The target was a DUF1476 domain-containing protein from Candidatus Pelagibacterales.

Target sequence: MSEFDKRQKGFEKKHVMDEEKKFKIESRRNKYIGEWVSDILDYNEDQKKNYIQEVIKADFKEAGEQDVFRKLKEDLKSKNIPDDEIRKKMDDLNEKAKTDFN

Starting nanobody (VHH) binder, numbered sequentially along the chain: QLQLVESGGGLVQAGGSMRLSCAASGSVDLNDVGWHRQAPGKQRELVAAILFDLTAYDDSVKGRFTISRDNTKNTVYLQMNSLKVEDTAVYYCARRSASKPGFDYWGQGTQVTVSS

A model of the two together, with the target as the first chain:
């Protein structure tokens, strides 16, 4: 096997592993987001599991965090949580999710 | 070249069951995959998704459909039970992009027709 072939295979492996890590982080973040909102809304375990599914569906339906933010804003409307607090918490939970995988 | 190939669709009577398969060729992993459907004159809608270690379902299919993955075959399945006429649609599988918004691979679709 040539050095070129070895280098190309190493590059392809790294890209696949990097993509898998991004998916793991996004999945973990969405779980943390759902847990956080469920605590605020005082959901029981069944309601929490269902709410986590709702966050996942919002994130999966369209690209980016915009649909998740809009969902959280609507679902937390009765609790008077400012938009910037929601955005900050989403960022904090994304960073927490990153540390879970390194 | 990556391809997503759906199979398993066809005609089934209401109350029946059907299993769809989505096979990926090549070295592409199916980490974040969803089944979508589009009925005539309607927008494509998410039916079920696997996001790494989590699954999610549209409310209209919850308890009736099950999404699963077999990594040894690089294939994602949709088991559809207690089918209703309203489930009639073209079903697509799609892989979510890791690097950009949206989906980077879509299958060509498989028709599911549920008769009363």
């Amino acid at each position: 096997m040539s050095e070129f072939d070895k280098r190309q295979k190493g590059f392809e492996k790294k890209h696949v592993m990097d993509e898998e890590k991004k998916f793991k982080i996004e999945s973990r973040r969405n779980k943390y987001i759902g847990e956080w909102v469920s605590d605020i809304l005082d959901y029981n375990e069944d309601q929490k599991k269902n709410y986590i599914q709702e966050v996942i569906k919002a994130d999966f339906k369209e690209a980016g965090e915009q649909d998740v933010f809009r969902k959280l804003k609507e679902d937390l409307k009765s609790k008077n949580i400012p938009d910037d607090e929601i955005r900050k918490k989403m960022d904090d939970l994304n960073e927490k999710a990153k540390t879970d995988f390194n | 070249q990556l391809q997503l190939v759906e199979s398993g669709g066809g005609l089934v009577q209401a109350g029946g069951s059907m299993r769809l398969s989505c096979a990926a060729s090549g070295s592409v992993d199916l980490n974040d995959v969803g089944w979508h459907r589009q009925a005539p004159g309607k927008q494509r809608e998410l039916v079920a998704a696997i996001l790494f270690d989590l699954t999610a379902y549209d409310d209209s299919v919850k308890g009736r459909f099950t999404i699963s993955r077999d990594n040894t075959k690089n294939t994602v399945y949709l088991q559809m039970n207690s089918l209703k006429v309203e489930d009639t649609a073209v079903y697509y599988c799609a892989r979510r992009s890791a690097s950009k918004p949206g989906f980077d691979y879509w299958g060509q679709g498989t028709q599911v027709t549920v008769s009363s």

Nothing here was measured, as the structures were computed and every binding outcome was inferred from them.

The first round changed binder Gly34 to Val in CDR1 and Pro101 to Leu in CDR3. The glycine had grazed target Phe60, while the proline rested against target Ala63. Predicted affinity decreased, and the starting design remained the parent sequence, the best so far on which each new variant was built. The variant could not be placed reliably on the target, and neither swap could be singled out as the cause.

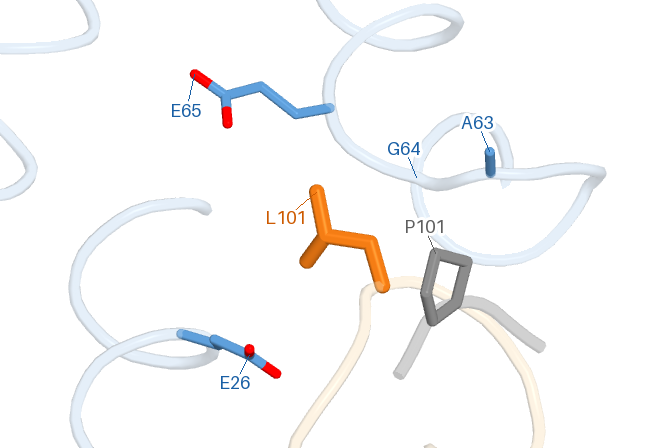
Binder Pro101 to Leu near target Glu26, Ala63, Gly64 and Glu65, with the old side chain gray, the new one orange and target residues blue. Throughout, dashed lines are the polar contacts of just the one model drawn; only those that persist from model to model count as bonds in the text.

In the second round, binder Arg96 in CDR3 was changed to Tyr. The arginine had lain against target Phe23 and Phe60 and formed salt bridges with target Glu26 and Asp59. Predicted binding was greatly reduced, and no dependable binding pose emerged. A neutral ring cannot pair with acidic residues as arginine does, which probably accounted for the loss.

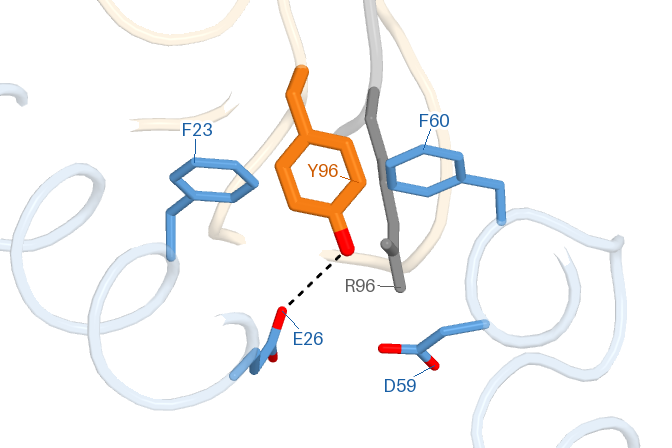
Binder Arg96 to Tyr among target Phe23, Glu26, Asp59 and Phe60.

Binder Asp32 to Ile and Ala98 to Ile were then tried together. Both original residues touched target Phe23, with the aspartate also close to the like charge of target Glu26 and the alanine against target Glu19. The pair came out behind in the prediction. The modelled complex was too uncertain to interpret, although either branched side chain may have crowded the interface.

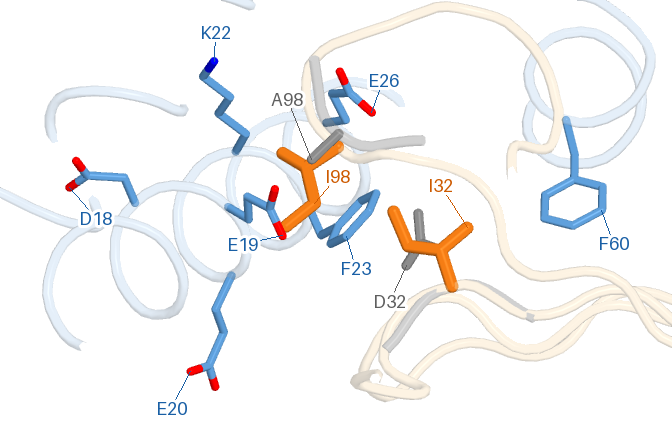
Binder Asp32 to Ile and Ala98 to Ile, laid onto the parent's pose, near target Glu19, Phe23 and Glu26.

The fourth round combined binder Asp53 to His in CDR2 with Phe103 to Trp in CDR3. The aspartate had hydrogen-bonded to target Ser27, and the phenylalanine had met target Phe60. Predicted affinity was much lower, with no trustworthy placement of the binder. A lost hydrogen bond or an oversized ring could have been responsible, but the two effects could not be separated.

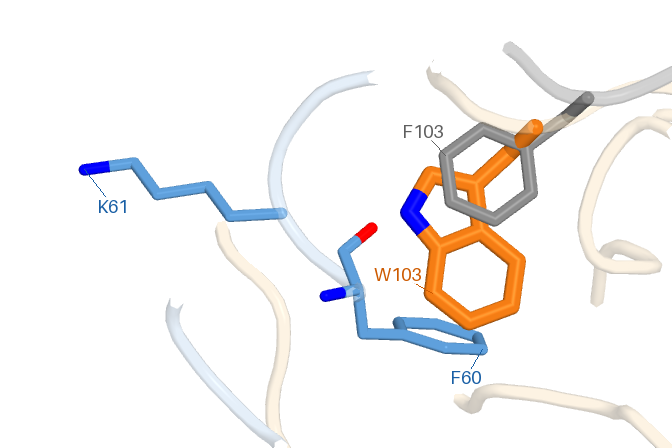
Binder Phe103 to Trp, laid onto the parent's pose, beside target Phe60 and Lys61.

Next came binder Arg96 to Phe, at the position that bridged target Glu26 and Asp59. This variant was expected to be a far weaker binder, and its pose was unresolved. Both aromatic replacements had now fared badly, suggesting that a ring near target Phe23 and Phe60 could not substitute for the positive charge.

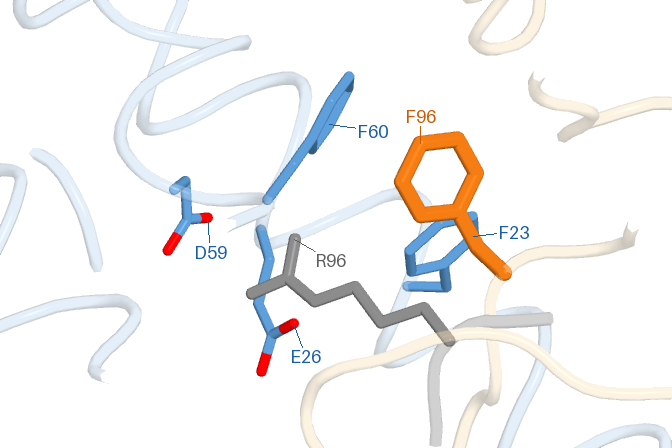
Binder Arg96 to Phe with target Phe23, Glu26, Asp59 and Phe60.

The sixth round changed binder Ala98 to Lys, replacing a methyl group that sat against target Glu19 and Phe23. Predicted affinity decreased. Lysine could in principle have paired with the glutamate, but there was no reliable structure to show it. Together with the earlier variant containing isoleucine here, the result hinted at limited room.

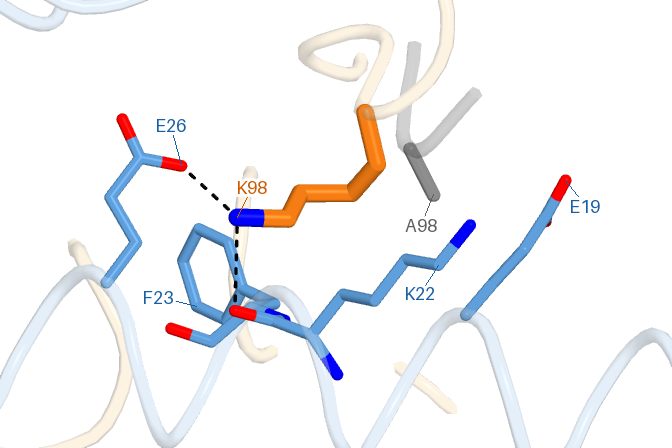
Binder Ala98 to Lys near target Glu19, Lys22, Phe23 and Glu26.

Binder Phe52, which leaned on target Lys24 from CDR2, was changed to Leu in the seventh round. Predicted binding was reduced, so the starting design was still the parent sequence. The leucine reached target Lys24, Ser27 and Phe101, but the hydrogen bonds from the binder's Leu51 backbone and Asp53 to target Ser27 disappeared. The ring may have helped hold this loop in position.

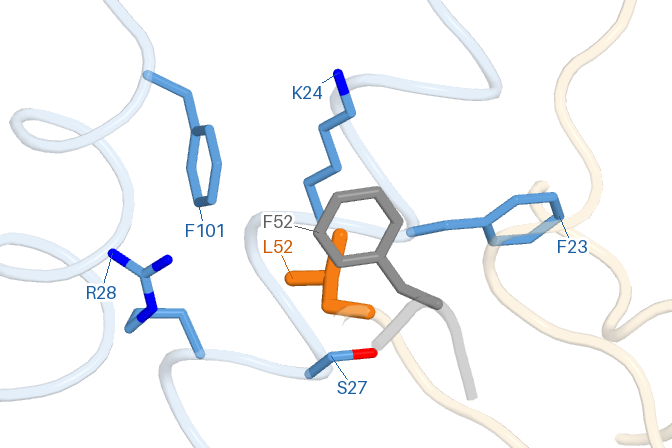
Binder Phe52 to Leu beside target Lys24, Ser27 and Phe101.

The eighth round paired binder Asn31 to Leu with Phe52 to Tyr. The asparagine had made only glancing contact with target Glu20, and the phenylalanine lay on target Lys24. Predicted affinity increased, and both swaps entered the parent sequence. The leucine now rested on target Glu20 and Phe23, while the tyrosine preserved the contact with Lys24. Either fuller nonpolar contact or a ring bearing a hydroxyl could have helped, and this round did not distinguish them.

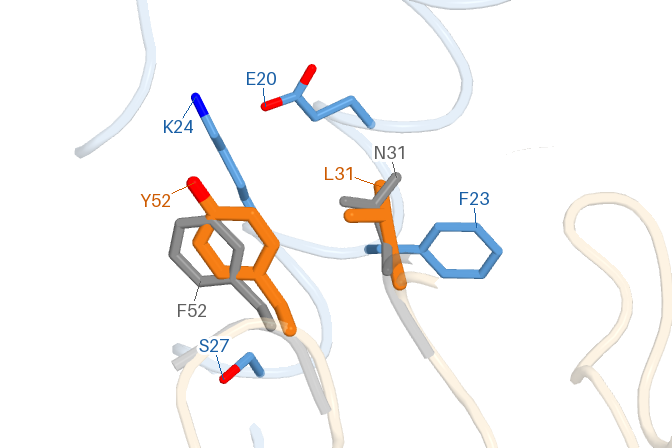
Binder Asn31 to Leu and Phe52 to Tyr with target Glu20, Phe23, Lys24 and Ser27.

On this new background, binder Ser99, a CDR3 residue that just brushed target Lys22, was changed to Arg. Predicted binding was essentially unchanged, and the swap was not kept. The arginine reached target His15, and binder Arg95 came against target Phe23, but these added contacts apparently brought little net benefit.

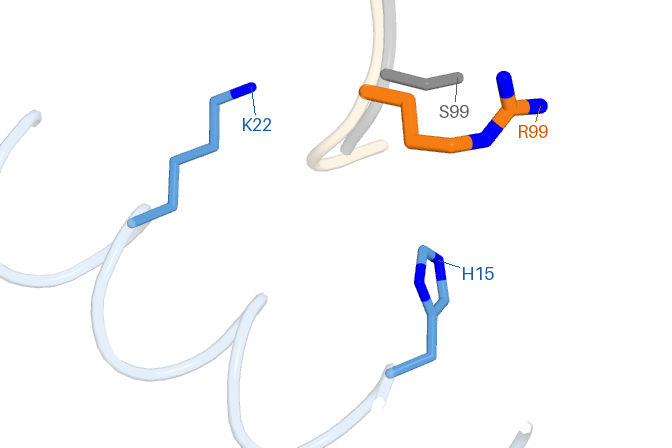
Binder Ser99 to Arg near target His15 and Lys22.

The tenth round changed binder Tyr52 to Thr, removing the ring that lay along target Lys24. The variant came out behind the parent sequence in the prediction. Threonine still touched the lysine, but backbone hydrogen bonds from binder Leu51 to target Ser27 and from binder Tyr57 to target Gln53 were lost, although binder Thr55 gained one to that glutamine. As with leucine, a nonaromatic residue here seemed to alter how CDR2 sat.

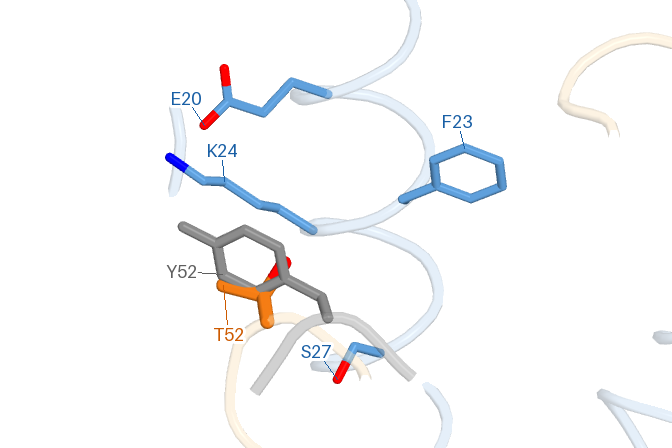
Binder Tyr52 to Thr with target Glu20, Phe23, Lys24 and Ser27.

Binder Phe103 to Leu followed, at a position in contact with target Phe60. Predicted affinity stayed about level, and the parent sequence kept its phenylalanine. Leucine maintained the contact, though the salt bridge between binder Asp59 and target Lys57 was lost. A somewhat smaller hydrophobic side chain therefore appeared sufficient.

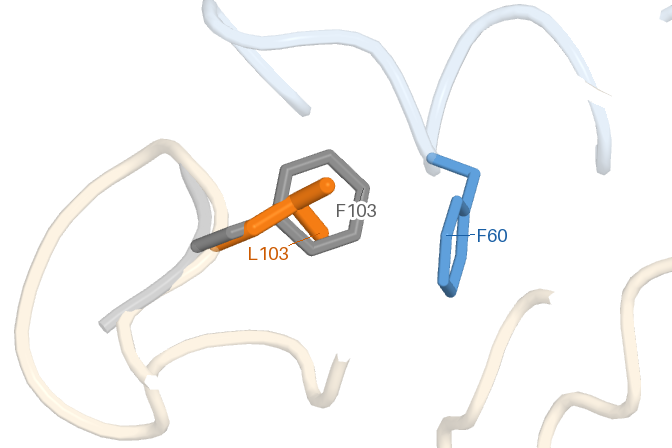
Binder Phe103 to Leu beside target Phe60.

In the twelfth round, binder Asp29 in CDR1, which had only skimmed target Val16, was changed to Asn. Predicted binding was improved, and the swap was carried forward. The asparagine made light contact with target Val16, Glu19, Glu20 and Phe23. Because the two side chains are similar in size, the likely benefit was the removal of a negative charge beside the target's glutamates.

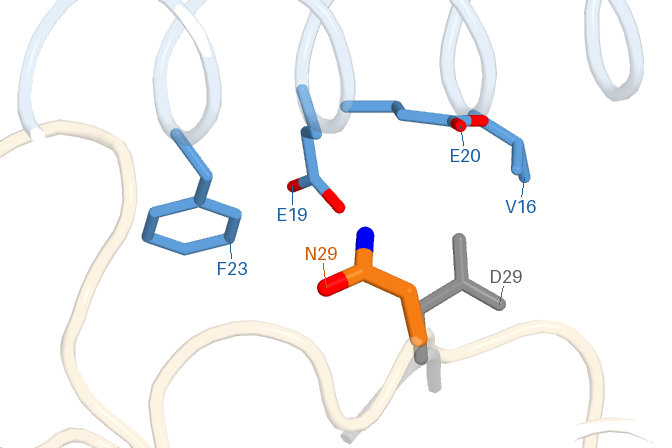
Binder Asp29 to Asn near target Val16, Glu19, Glu20 and Phe23.

The next swap was binder Asp32 to Ser, where the aspartate had touched target Phe23 and lain close to target Glu26. Predicted affinity was much higher, and this variant became the parent sequence. Serine kept the contact with Phe23 without the like-charge pairing. Binder Asn29 settled against target Glu20, and binder Leu51 exchanged its contact with target Ile56 for ones with target Phe23 and Glu26. A small neutral residue probably relieved repulsion and let the neighbouring loops fit the target helix better.

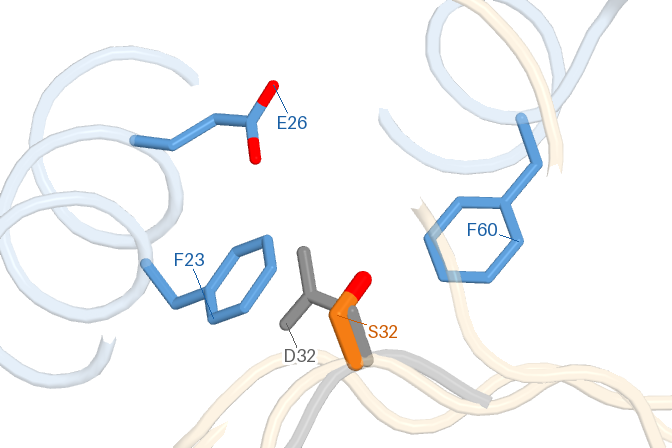
Binder Asp32 to Ser with target Phe23, Glu26 and Phe60.

The fourteenth round changed binder Ala56 to Arg in CDR2, where the alanine sat against target Gln53 and Ile56. Predicted affinity decreased sharply. Arginine retained both contacts but also met the positively charged target Lys57, which lost its hydrogen bond with the backbone of binder Tyr57. Charge repulsion and added bulk were both plausible causes.

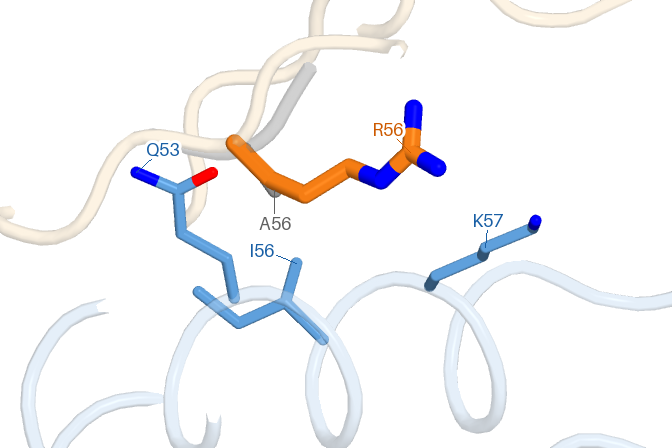
Binder Ala56 to Arg beside target Gln53, Ile56 and Lys57.

Binder Ser32, in contact with target Phe23, was then changed to Leu. The variant came out far behind in the prediction. Leucine touched both Phe23 and Phe60 of the target, but packing was lost between binder Asn29 and target Glu20, binder Tyr52 and target Phe101, and binder Arg96 and target Asp59. The larger side chain seemed to gain its contact by displacing other parts of the interface.

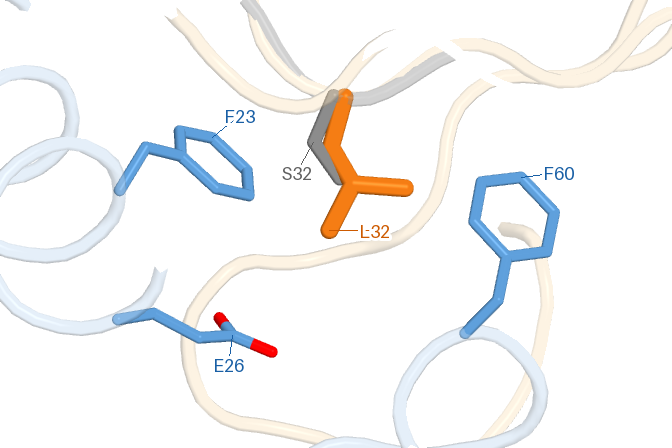
Binder Ser32 to Leu among target Phe23, Glu26 and Phe60.

The sixteenth round changed binder Leu31 back to Asn, where leucine had rested on target Glu20 and Phe23. Predicted binding was about the same, and leucine stayed in the parent sequence. Asparagine touched the same two residues, with some nearby contacts gained and others lost. This suggested that binder Tyr52 had mattered more in the earlier double swap, although the background had since changed.

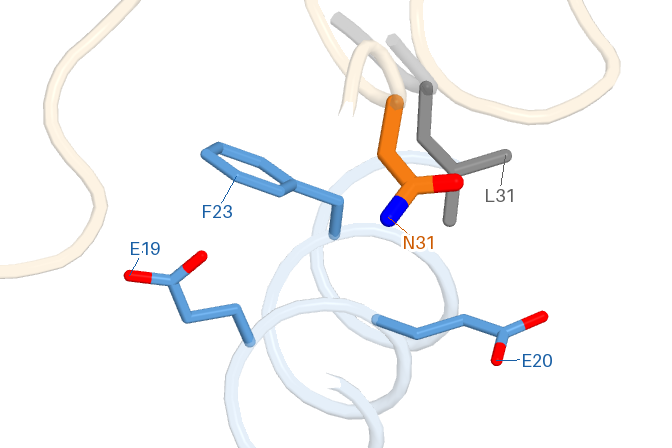
Binder Leu31 to Asn near target Glu19, Glu20 and Phe23.

In the seventeenth round, binder Ser32, still against target Phe23, was changed to Arg. Predicted affinity was lower, and serine was retained. The new arginine touched target Phe23 and Phe60, formed salt bridges with target Glu26 and Asp59, and hydrogen-bonded to the backbone of that aspartate. However, binder Arg96 lost its own bridge to Glu26 and its packing against target Asp59, and binder Pro101 left target Ala63. The two arginines probably competed for one acidic site.

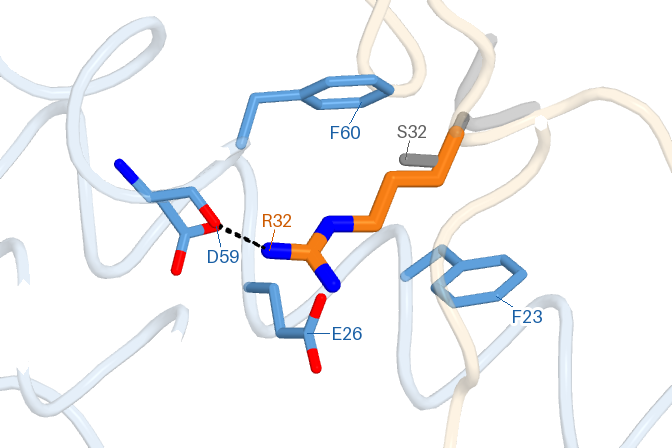
Binder Ser32 to Arg with target Phe23, Glu26, Asp59 and Phe60.

The best design overall came from the thirteenth round and carried the binder swaps Asp29 to Asn, Asn31 to Leu, Asp32 to Ser and Phe52 to Tyr. Its interface was modelled with confidence, and it was expected to be a much stronger binder than the starting nanobody.

Final sequence: QLQLVESGGGLVQAGGSMRLSCAASGSVNLLSVGWHRQAPGKQRELVAAILYDLTAYDDSVKGRFTISRDNTKNTVYLQMNSLKVEDTAVYYCARRSASKPGFDYWGQGTQVTVSS

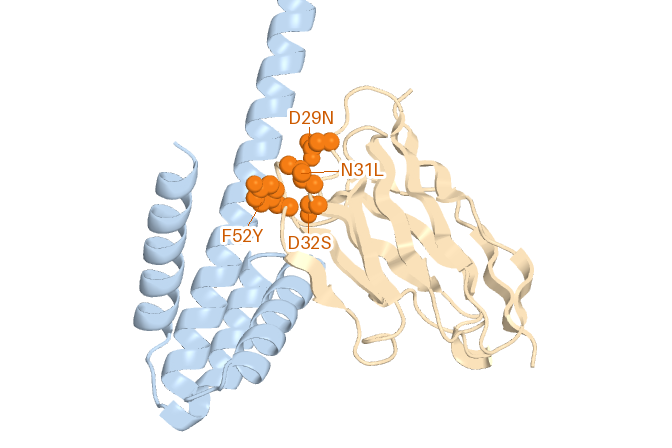
The whole final complex, with the target pale blue, the binder pale orange and the side chains that differ from the start as orange spheres.

Taken together, the predictions favored a binder that covered target Phe23 and Phe60 while accommodating the acidic residues around them. Binder Arg96 supplied the positive charge for target Glu26 and Asp59, and binder Leu46, Ala49, Leu51 and Phe103 gave target Phe60 a hydrophobic surround, with leucine serving about equally at position 103. In CDR1, the predictions preferred neutral asparagine at position 29 and, above all, small neutral serine at position 32, whereas position 31 accepted leucine or asparagine. In CDR2, they favored an aromatic ring at position 52 against target Lys24, with the loop's hydrogen bonds to target Ser27 intact, and alanine at position 56.

The predictions disfavored acidic CDR1 residues facing the target's glutamates, bulk at binder position 32, an aromatic replacement for binder Arg96, and an arginine at position 56 beside target Lys57. Less certainly, they also argued against enlarging binder Ala98. Extra contacts made by a larger side chain did not improve predicted binding when they came at the expense of those already in place.